The target was the antibiotic biosynthesis monooxygenase from Desulfomicrobium.

Target sequence: MIISLIKIYPATGHAADIIDVFQSVKVLLASVPDCLHATVSIEGDENGAIFYLEKWRSREALDDHLRSSTYMMVLEALEFSCKNPEVSFFDGVEVGGLDVVEIARSVTASFS

Starting minibinder: MRRRDYTPRERGLRLAFYKALAILENIRRAGGGPEAEEAVRDEAVEAFVAARELGLDIGEEAARLLPRLREVVEEYGELAERVLEERR

Predicted complex (target, then binder):
């Protein structure tokens, strides 16, 4: 599983345009079965950065996406960042959900 | 690798242009009919018209980066040219 994470520092007055682009990307990806998840979010502070996350089934599926017309929209949106956007890709396996928290807290609590 | 400086209007147009182009290409790749393209057609034509009015070669840029876009770019470029010819 590949995780793509983008952080954009929106130039003043452009946050809505950037969000619109990522929402449109999400719509286009809804019909792409190898895209497991896509989401856009905003930090809640005054100068909120925009985060865009995608989950891909394979590196090959990600690479096809990176070469697509859909990703050209993403690249254009990056030009609206007032400082260098942060783009990261991770290859990994999900280790669990809330059970990871429960196990960690249970080990600590059972020792008391 | 220097990016060209664009005015806020030009940057907004580039975003709208690439969005319209991606939607059109995805509709065609999925086998979508004319009804699906109609939903974005007027917006796409307007983006191509605006690019020509500003002297921006966004369509040629897109087709160089992704050659399979050339058919859409040429088709909508022709539609935009007809709109400009009818406009005074």
């Amino acid at each position: 599983m590949i995780i793509s994470l983008i952080k954009i520092y929106p130039a003043t007055g452009h946050a809505a345009d950037i969000i619109d682009v990522f929402q449109s990307v999400k719509v286009l990806l809804a019909s792409v079965p190898d895209c497991l998840h896509a989401t856009v979010s905003i930090e809640g502070d005054e100068n909120g950065a925009i985060f865009y996350l995608e989950k891909w089934r394979s590196r090959e599926a990600l690479d096809d996406h990176l070469r697509s017309s859909t990703y050209m929209m993403v690249l254009e949106a990056l030009e609206f960042s007032c400082k260098n956007p942060e783009v990261s890709f991770f290859d990994g396996v999900e280790v669990g959900g809330l059970d990871v928290v429960e196990i960690a807290r249970s080990v600590t609590a059972s020792f008391s | 690798m220097r990016r060209r400086d664009y005015t806020p209007r030009e940057r907004g147009l580039r975003l709208a242009f690439y969005k319209a182009l991606a939607i059109l290409e995805n509709i065609r790749r999925a086998g979508g009919g004319p009804e699906a393209e109609e939903a974005v057609r007027d917006e796409a034509v307007e983006a191509f018209v605006a690019a020509r009015e500003l002297g921006l070669d966004i369509g040629e840029e897109a087709a160089r980066l992704l050659p399979r876009l050339r058919e859409v770019v040429e088709e909508y470029g022709e539609l935009a040219e007809r709109v400009l010819e009818e406009r005074r």

Every structure and every effect on binding described here was computed, not measured.

## Candidate 1: A22L

We began with A22L, which was predicted to be strongly deleterious. Binder A22, in helix 1, had rested against target S69 and M73, and with leucine the complex could not be modelled reliably. Probably there was too little room for a larger side chain.

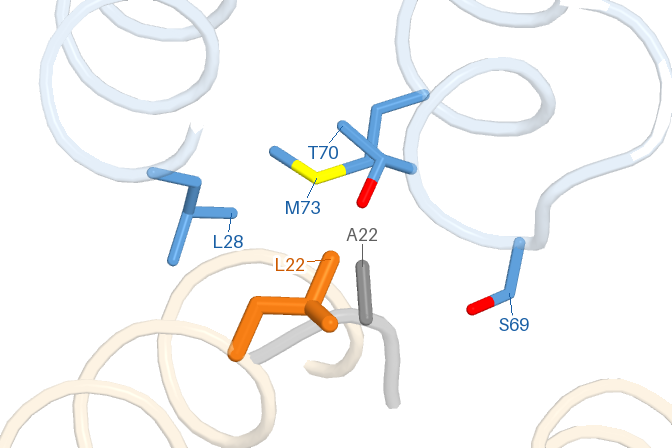
A22L near target L28, S69, T70 and M73, with the old side chain gray, the new one orange and target residues blue. Throughout, dashed lines are the polar contacts of just the one model drawn; the description keeps to bonds found in a majority of the models.

## Candidate 2: L69E

With L69E, in helix 4, the modelled interface improved, and this candidate became the incumbent. The leucine had touched target S69 and M72, whereas the glutamate found no lasting partner. Binder N26 gained a hydrogen bond to the target's L28 backbone, while binder R3 lost its salt bridge to target E79. These mixed changes did not clearly explain the gain.

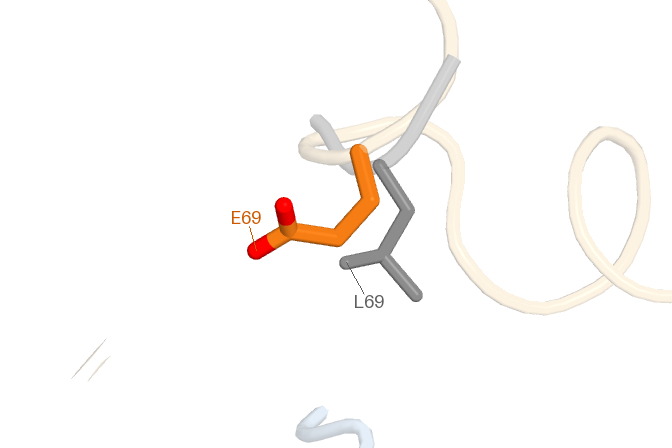
L69E, with the old binder overlaid on the new pose and no target residue near enough to draw.

## Candidate 3: R14Y

R14Y was predicted to be neutral, so the incumbent stayed. The arginine, in helix 1, had formed a salt bridge with target E76, which the tyrosine only grazed. That bridge seemed dispensable, perhaps because binder R11 also paired with the same glutamate.

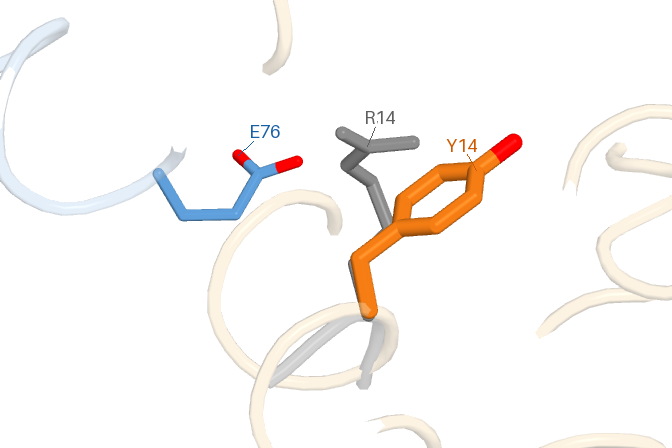
R14Y beside target E76.

## Candidate 4: R11N

Predicted affinity was lower with R11N. From helix 1, the arginine had paired with target E76 and leaned on target F80. Asparagine, short and uncharged, merely brushed target E76 and E79, suggesting that reach, charge or both mattered.

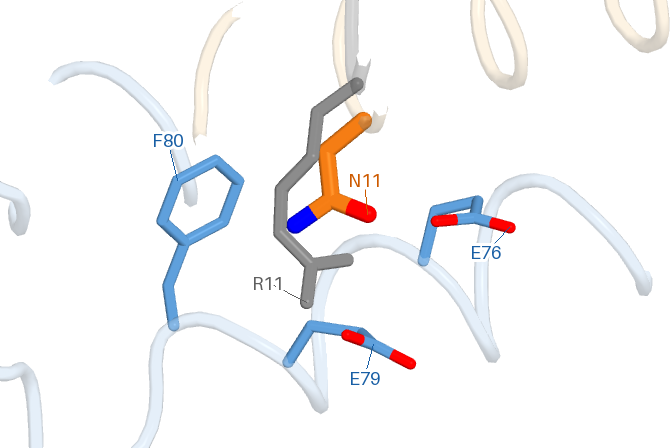
R11N with target E76, E79 and F80.

## Candidate 5: R11L

R11L was also predicted to be deleterious. Leucine lay against target E79 and F80 but could not form the salt bridge to E76, and contacts elsewhere were reshuffled. Hydrophobic packing apparently could not replace the charge pair.

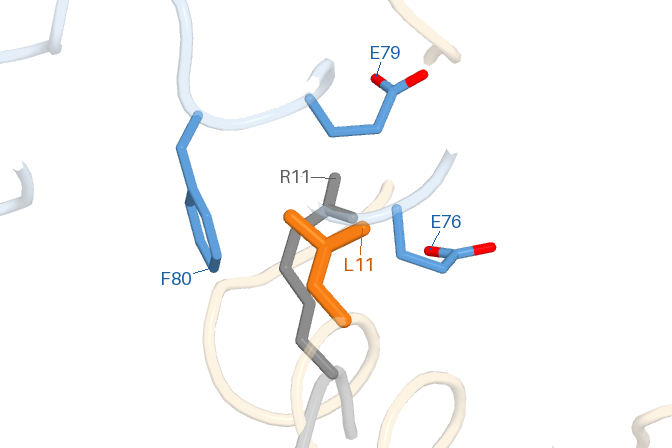
R11L with target E76, E79 and F80.

## Candidate 6: R68M

The modelled interface deteriorated with R68M. This helix 4 arginine had donated a hydrogen bond to the backbone of target D64. Methionine, whose side chain has no donor, made no persistent contact, which plausibly accounted for the decline.

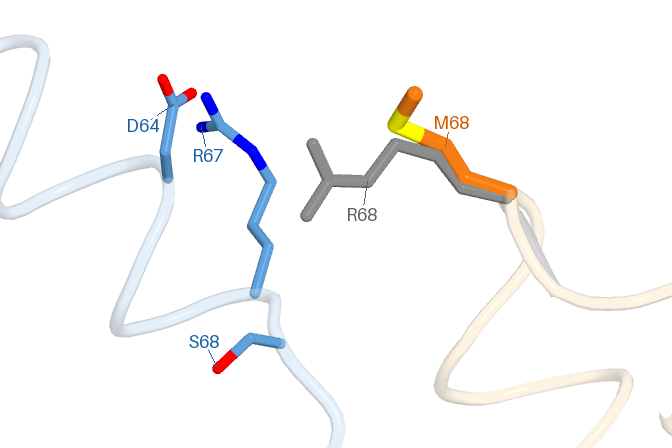
R68M near target D64, R67 and S68.

## Candidate 7: L66R

Predicted affinity was higher with L66R, which joined L69E in the incumbent. The leucine, in a binder loop, had touched target S68, S69 and M72. Arginine instead lay along target D64, R67 and S68 and formed a salt bridge with D64, so a long cationic chain seemed to suit this polar patch. Binder R11, R14 and Y18 also gained packing against target E76.

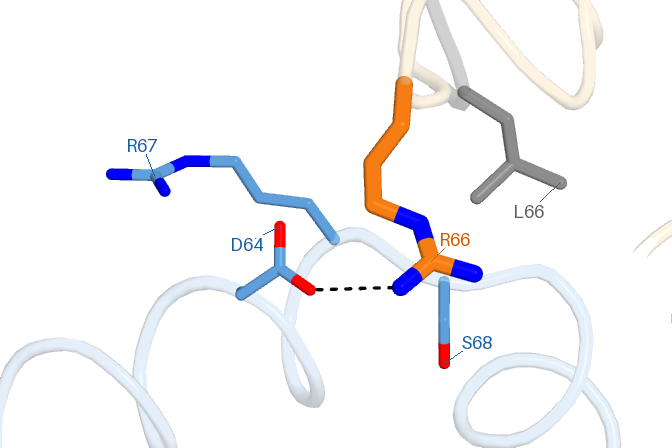
L66R with target D64, R67 and S68, the old binder overlaid on the new pose.

## Candidate 8: E69K

With E69K, the modelled interface deteriorated sharply. In the new incumbent, binder E69 had settled against target S68 and S69, accepting a hydrogen bond from the latter's backbone. Lysine cannot accept that bond and held no stable contact. Its charge may also have been unwelcome beside binder R66 and R68.

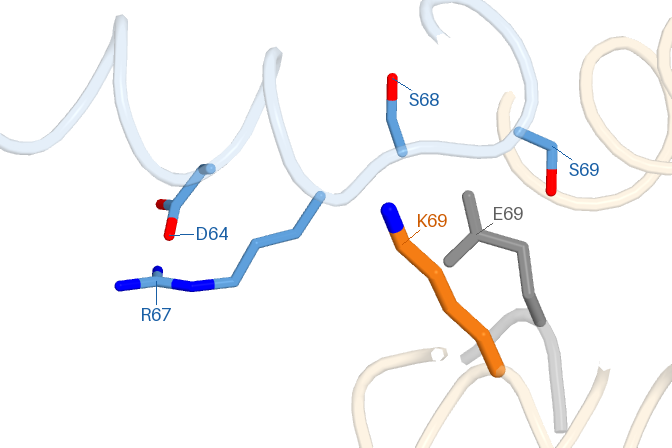
E69K near target D64, R67, S68 and S69.

## Candidate 9: L21E

L21E gave much lower predicted affinity. The leucine, in helix 1, had packed against target S69, and with glutamate no dependable binding arrangement emerged. A likely reason was the cost of partly burying a charge.

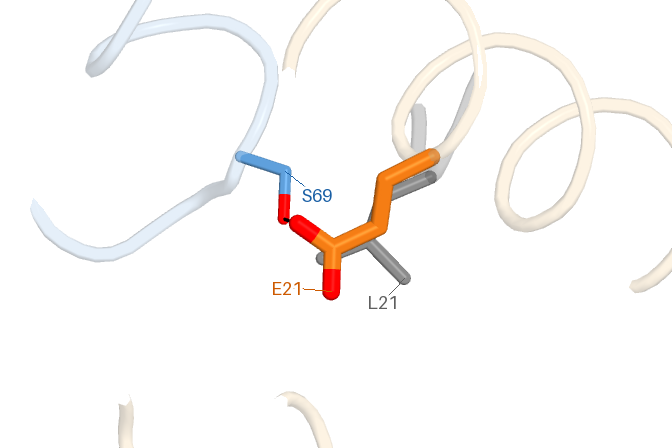
L21E beside target S69.

## Candidate 10: Y18K

Y18K was predicted to be highly deleterious. The helix 1 tyrosine had covered target M72 and E76. Lysine still touched M72 and even formed a salt bridge with E76, but binder R11 lost its own bridge there, along with packing on target E76 and E79. The new charge may have displaced a more useful partner.

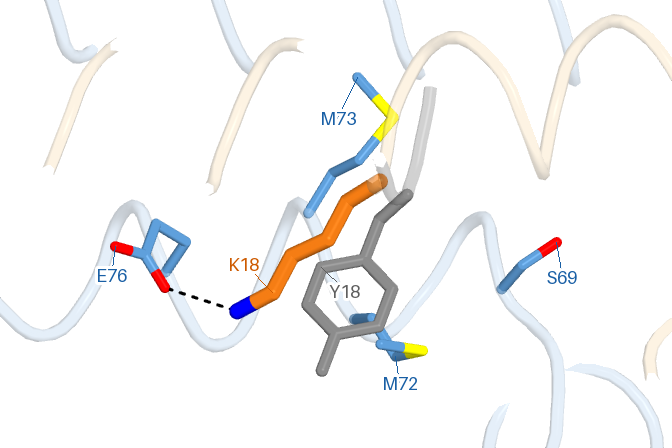
Y18K with target S69, M72, M73 and E76.

## Candidate 11: R66Y

Predicted affinity was far lower with R66Y. The loop arginine had paired with target D64, whereas the tyrosine left the binder's placement uncertain. A rigid, uncharged ring presumably fitted this polar site poorly.

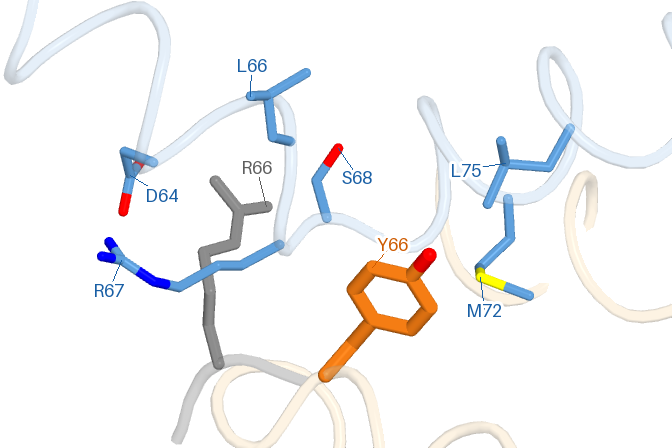
R66Y overlaid on the earlier pose, with target D64, L66, R67, S68, M72 and L75.

## Candidate 12: L65S

The modelled interface deteriorated markedly with L65S. This loop leucine had only skimmed target R67, S68, S69 and M72, and serine made no consistent contact. Elsewhere, binder R11, R29 and R66 lost interactions, although other hydrogen bonds appeared. Direct contacts hardly explained so large a drop; perhaps leucine helped shape the loop.

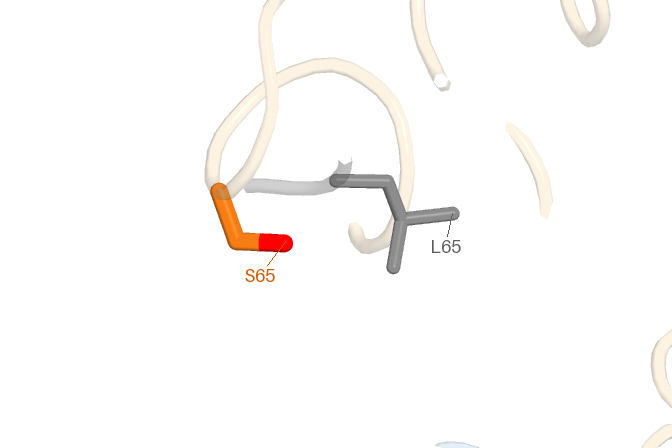
L65S, with the old binder overlaid on the new pose and no target residue within drawing range.

## Candidate 13: E69S

E69S was predicted to be strongly deleterious. Serine kept neither the packing on target S68 and S69 nor the backbone hydrogen bond. Since it added no positive charge, this result and the lysine's together pointed to a need for glutamate's reach and carboxylate.

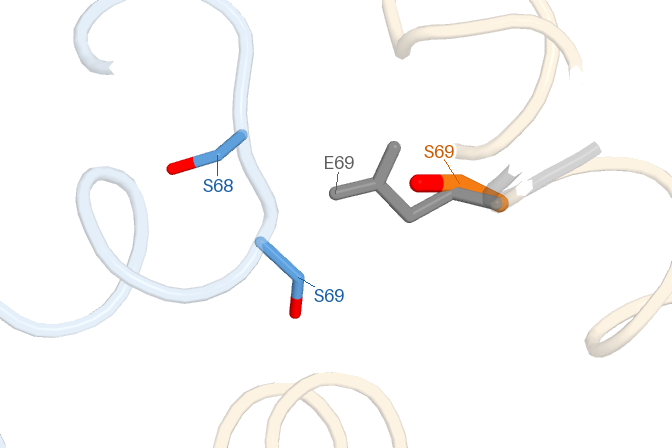
E69S beside target S68 and S69.

## Candidate 14: R11Y

With R11Y, predicted affinity was lower. Tyrosine preserved the packing against target E79 and F80 but gave up the interactions with E76. As with asparagine and leucine, the missing salt bridge was the likely cause.

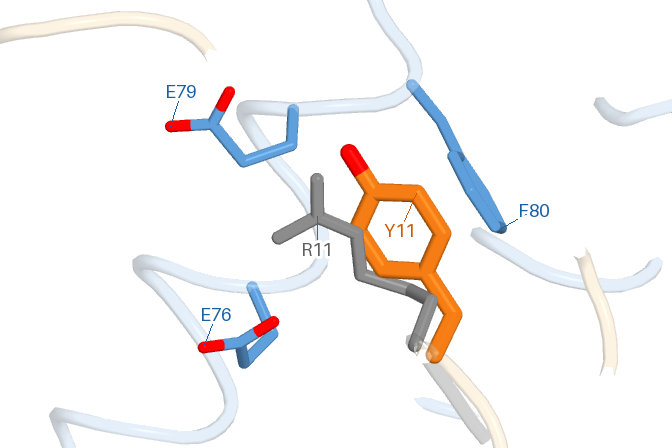
R11Y with target E76, E79 and F80.

## Candidate 15: R66E

R66E made the modelled interface deteriorate severely. Glutamate formed a salt bridge with target R67, but it also placed a negative charge near target D64, the arginine's former partner. Exchanging attraction for repulsion there apparently outweighed the new pairing.

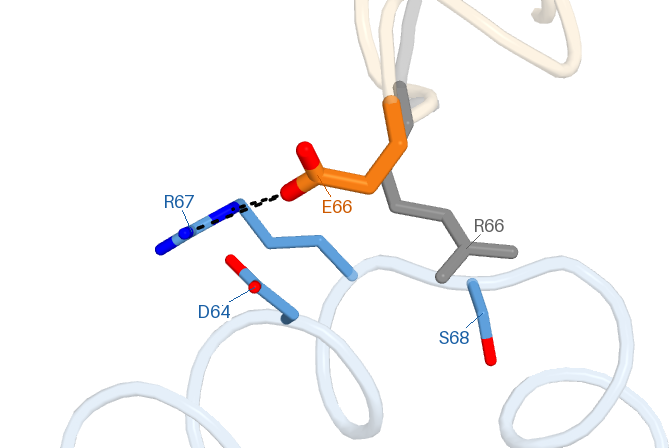
R66E with target D64, R67 and S68.

## Candidate 16: R29I

The mutation R29I was predicted to be very deleterious. From helix 1, arginine had hydrogen-bonded to the backbone of target S31. Isoleucine, shorter and nonpolar, did not stay in touch with the target, and binder R11 lost packing on target E76. The bond may have helped anchor the helix.

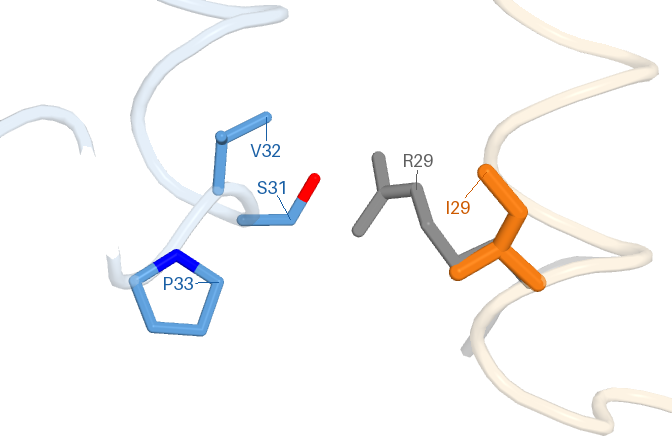
R29I near target S31, V32 and P33.

## Candidate 17: R14K

R14K left predicted affinity essentially unchanged and was not carried forward. Lysine reproduced arginine's packing and salt bridge with target E76, and binder P8 picked up a contact with target H14. Together with the tyrosine result, this suggested a tolerant position.

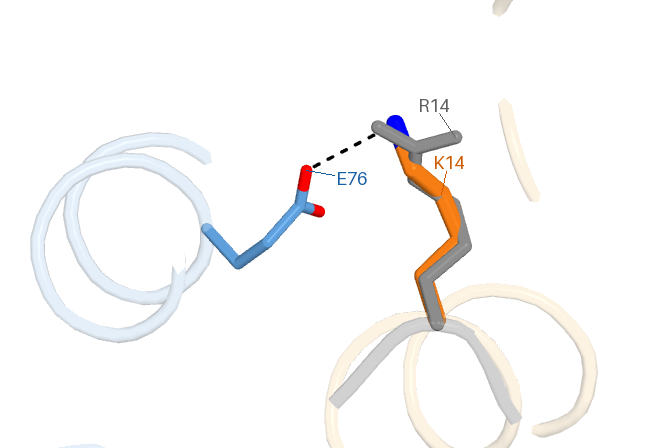
R14K beside target E76.

## Candidate 18: Y18P

Predicted affinity was much lower with Y18P. The ring that had rested on target M72 and E76 was gone, and the binder could not be placed with confidence. Proline, lacking a backbone amide hydrogen, probably also disturbed helix 1.

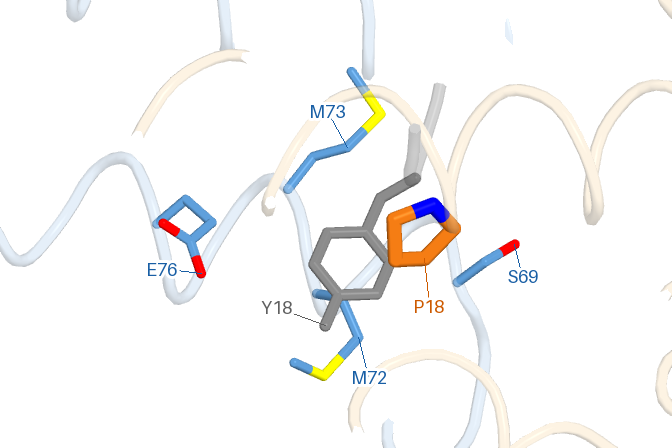
Y18P overlaid on the earlier pose, with target S69, M72, M73 and E76.

## What the predictions favored

The best design was candidate 7, carrying L69E/L66R, with a confidently modelled interface and much higher predicted affinity than the start.

Final sequence: MRRRDYTPRERGLRLAFYKALAILENIRRAGGGPEAEEAVRDEAVEAFVAARELGLDIGEEAARLRPREREVVEEYGELAERVLEERR

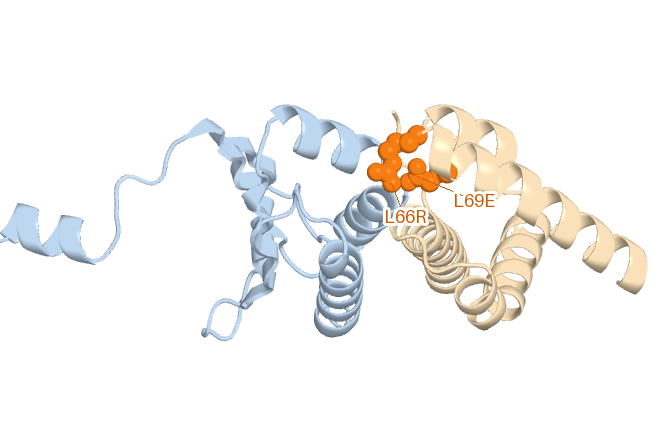
The final complex, with the target pale blue, the binder pale orange and the L69E/L66R side chains as orange spheres.

Along binder helix 1, the predictions favored arginine at 11 to pair with target E76 and pack against E79 and F80, and tyrosine at 18 over target M72. Near target S69 they preferred nonpolar leucine at 21 and small alanine at 22, followed by a long hydrogen-bond donor at 29 for the target's S31 backbone. Position 14 accepted arginine, lysine or tyrosine.

Facing the target's D64 to S69 stretch, they favored binder arginines at 66 and 68 for the aspartate, glutamate at 69 for the target's S69 backbone, and leucine at 65, possibly as structural support.

They disfavored extra bulk at binder position 22, a negative charge at 21 or 66, tyrosine at 66, lysine or proline at 18, and lysine or serine at 69. New salt bridges brought no predicted benefit when they came at the expense of those made by binder R11 or R66.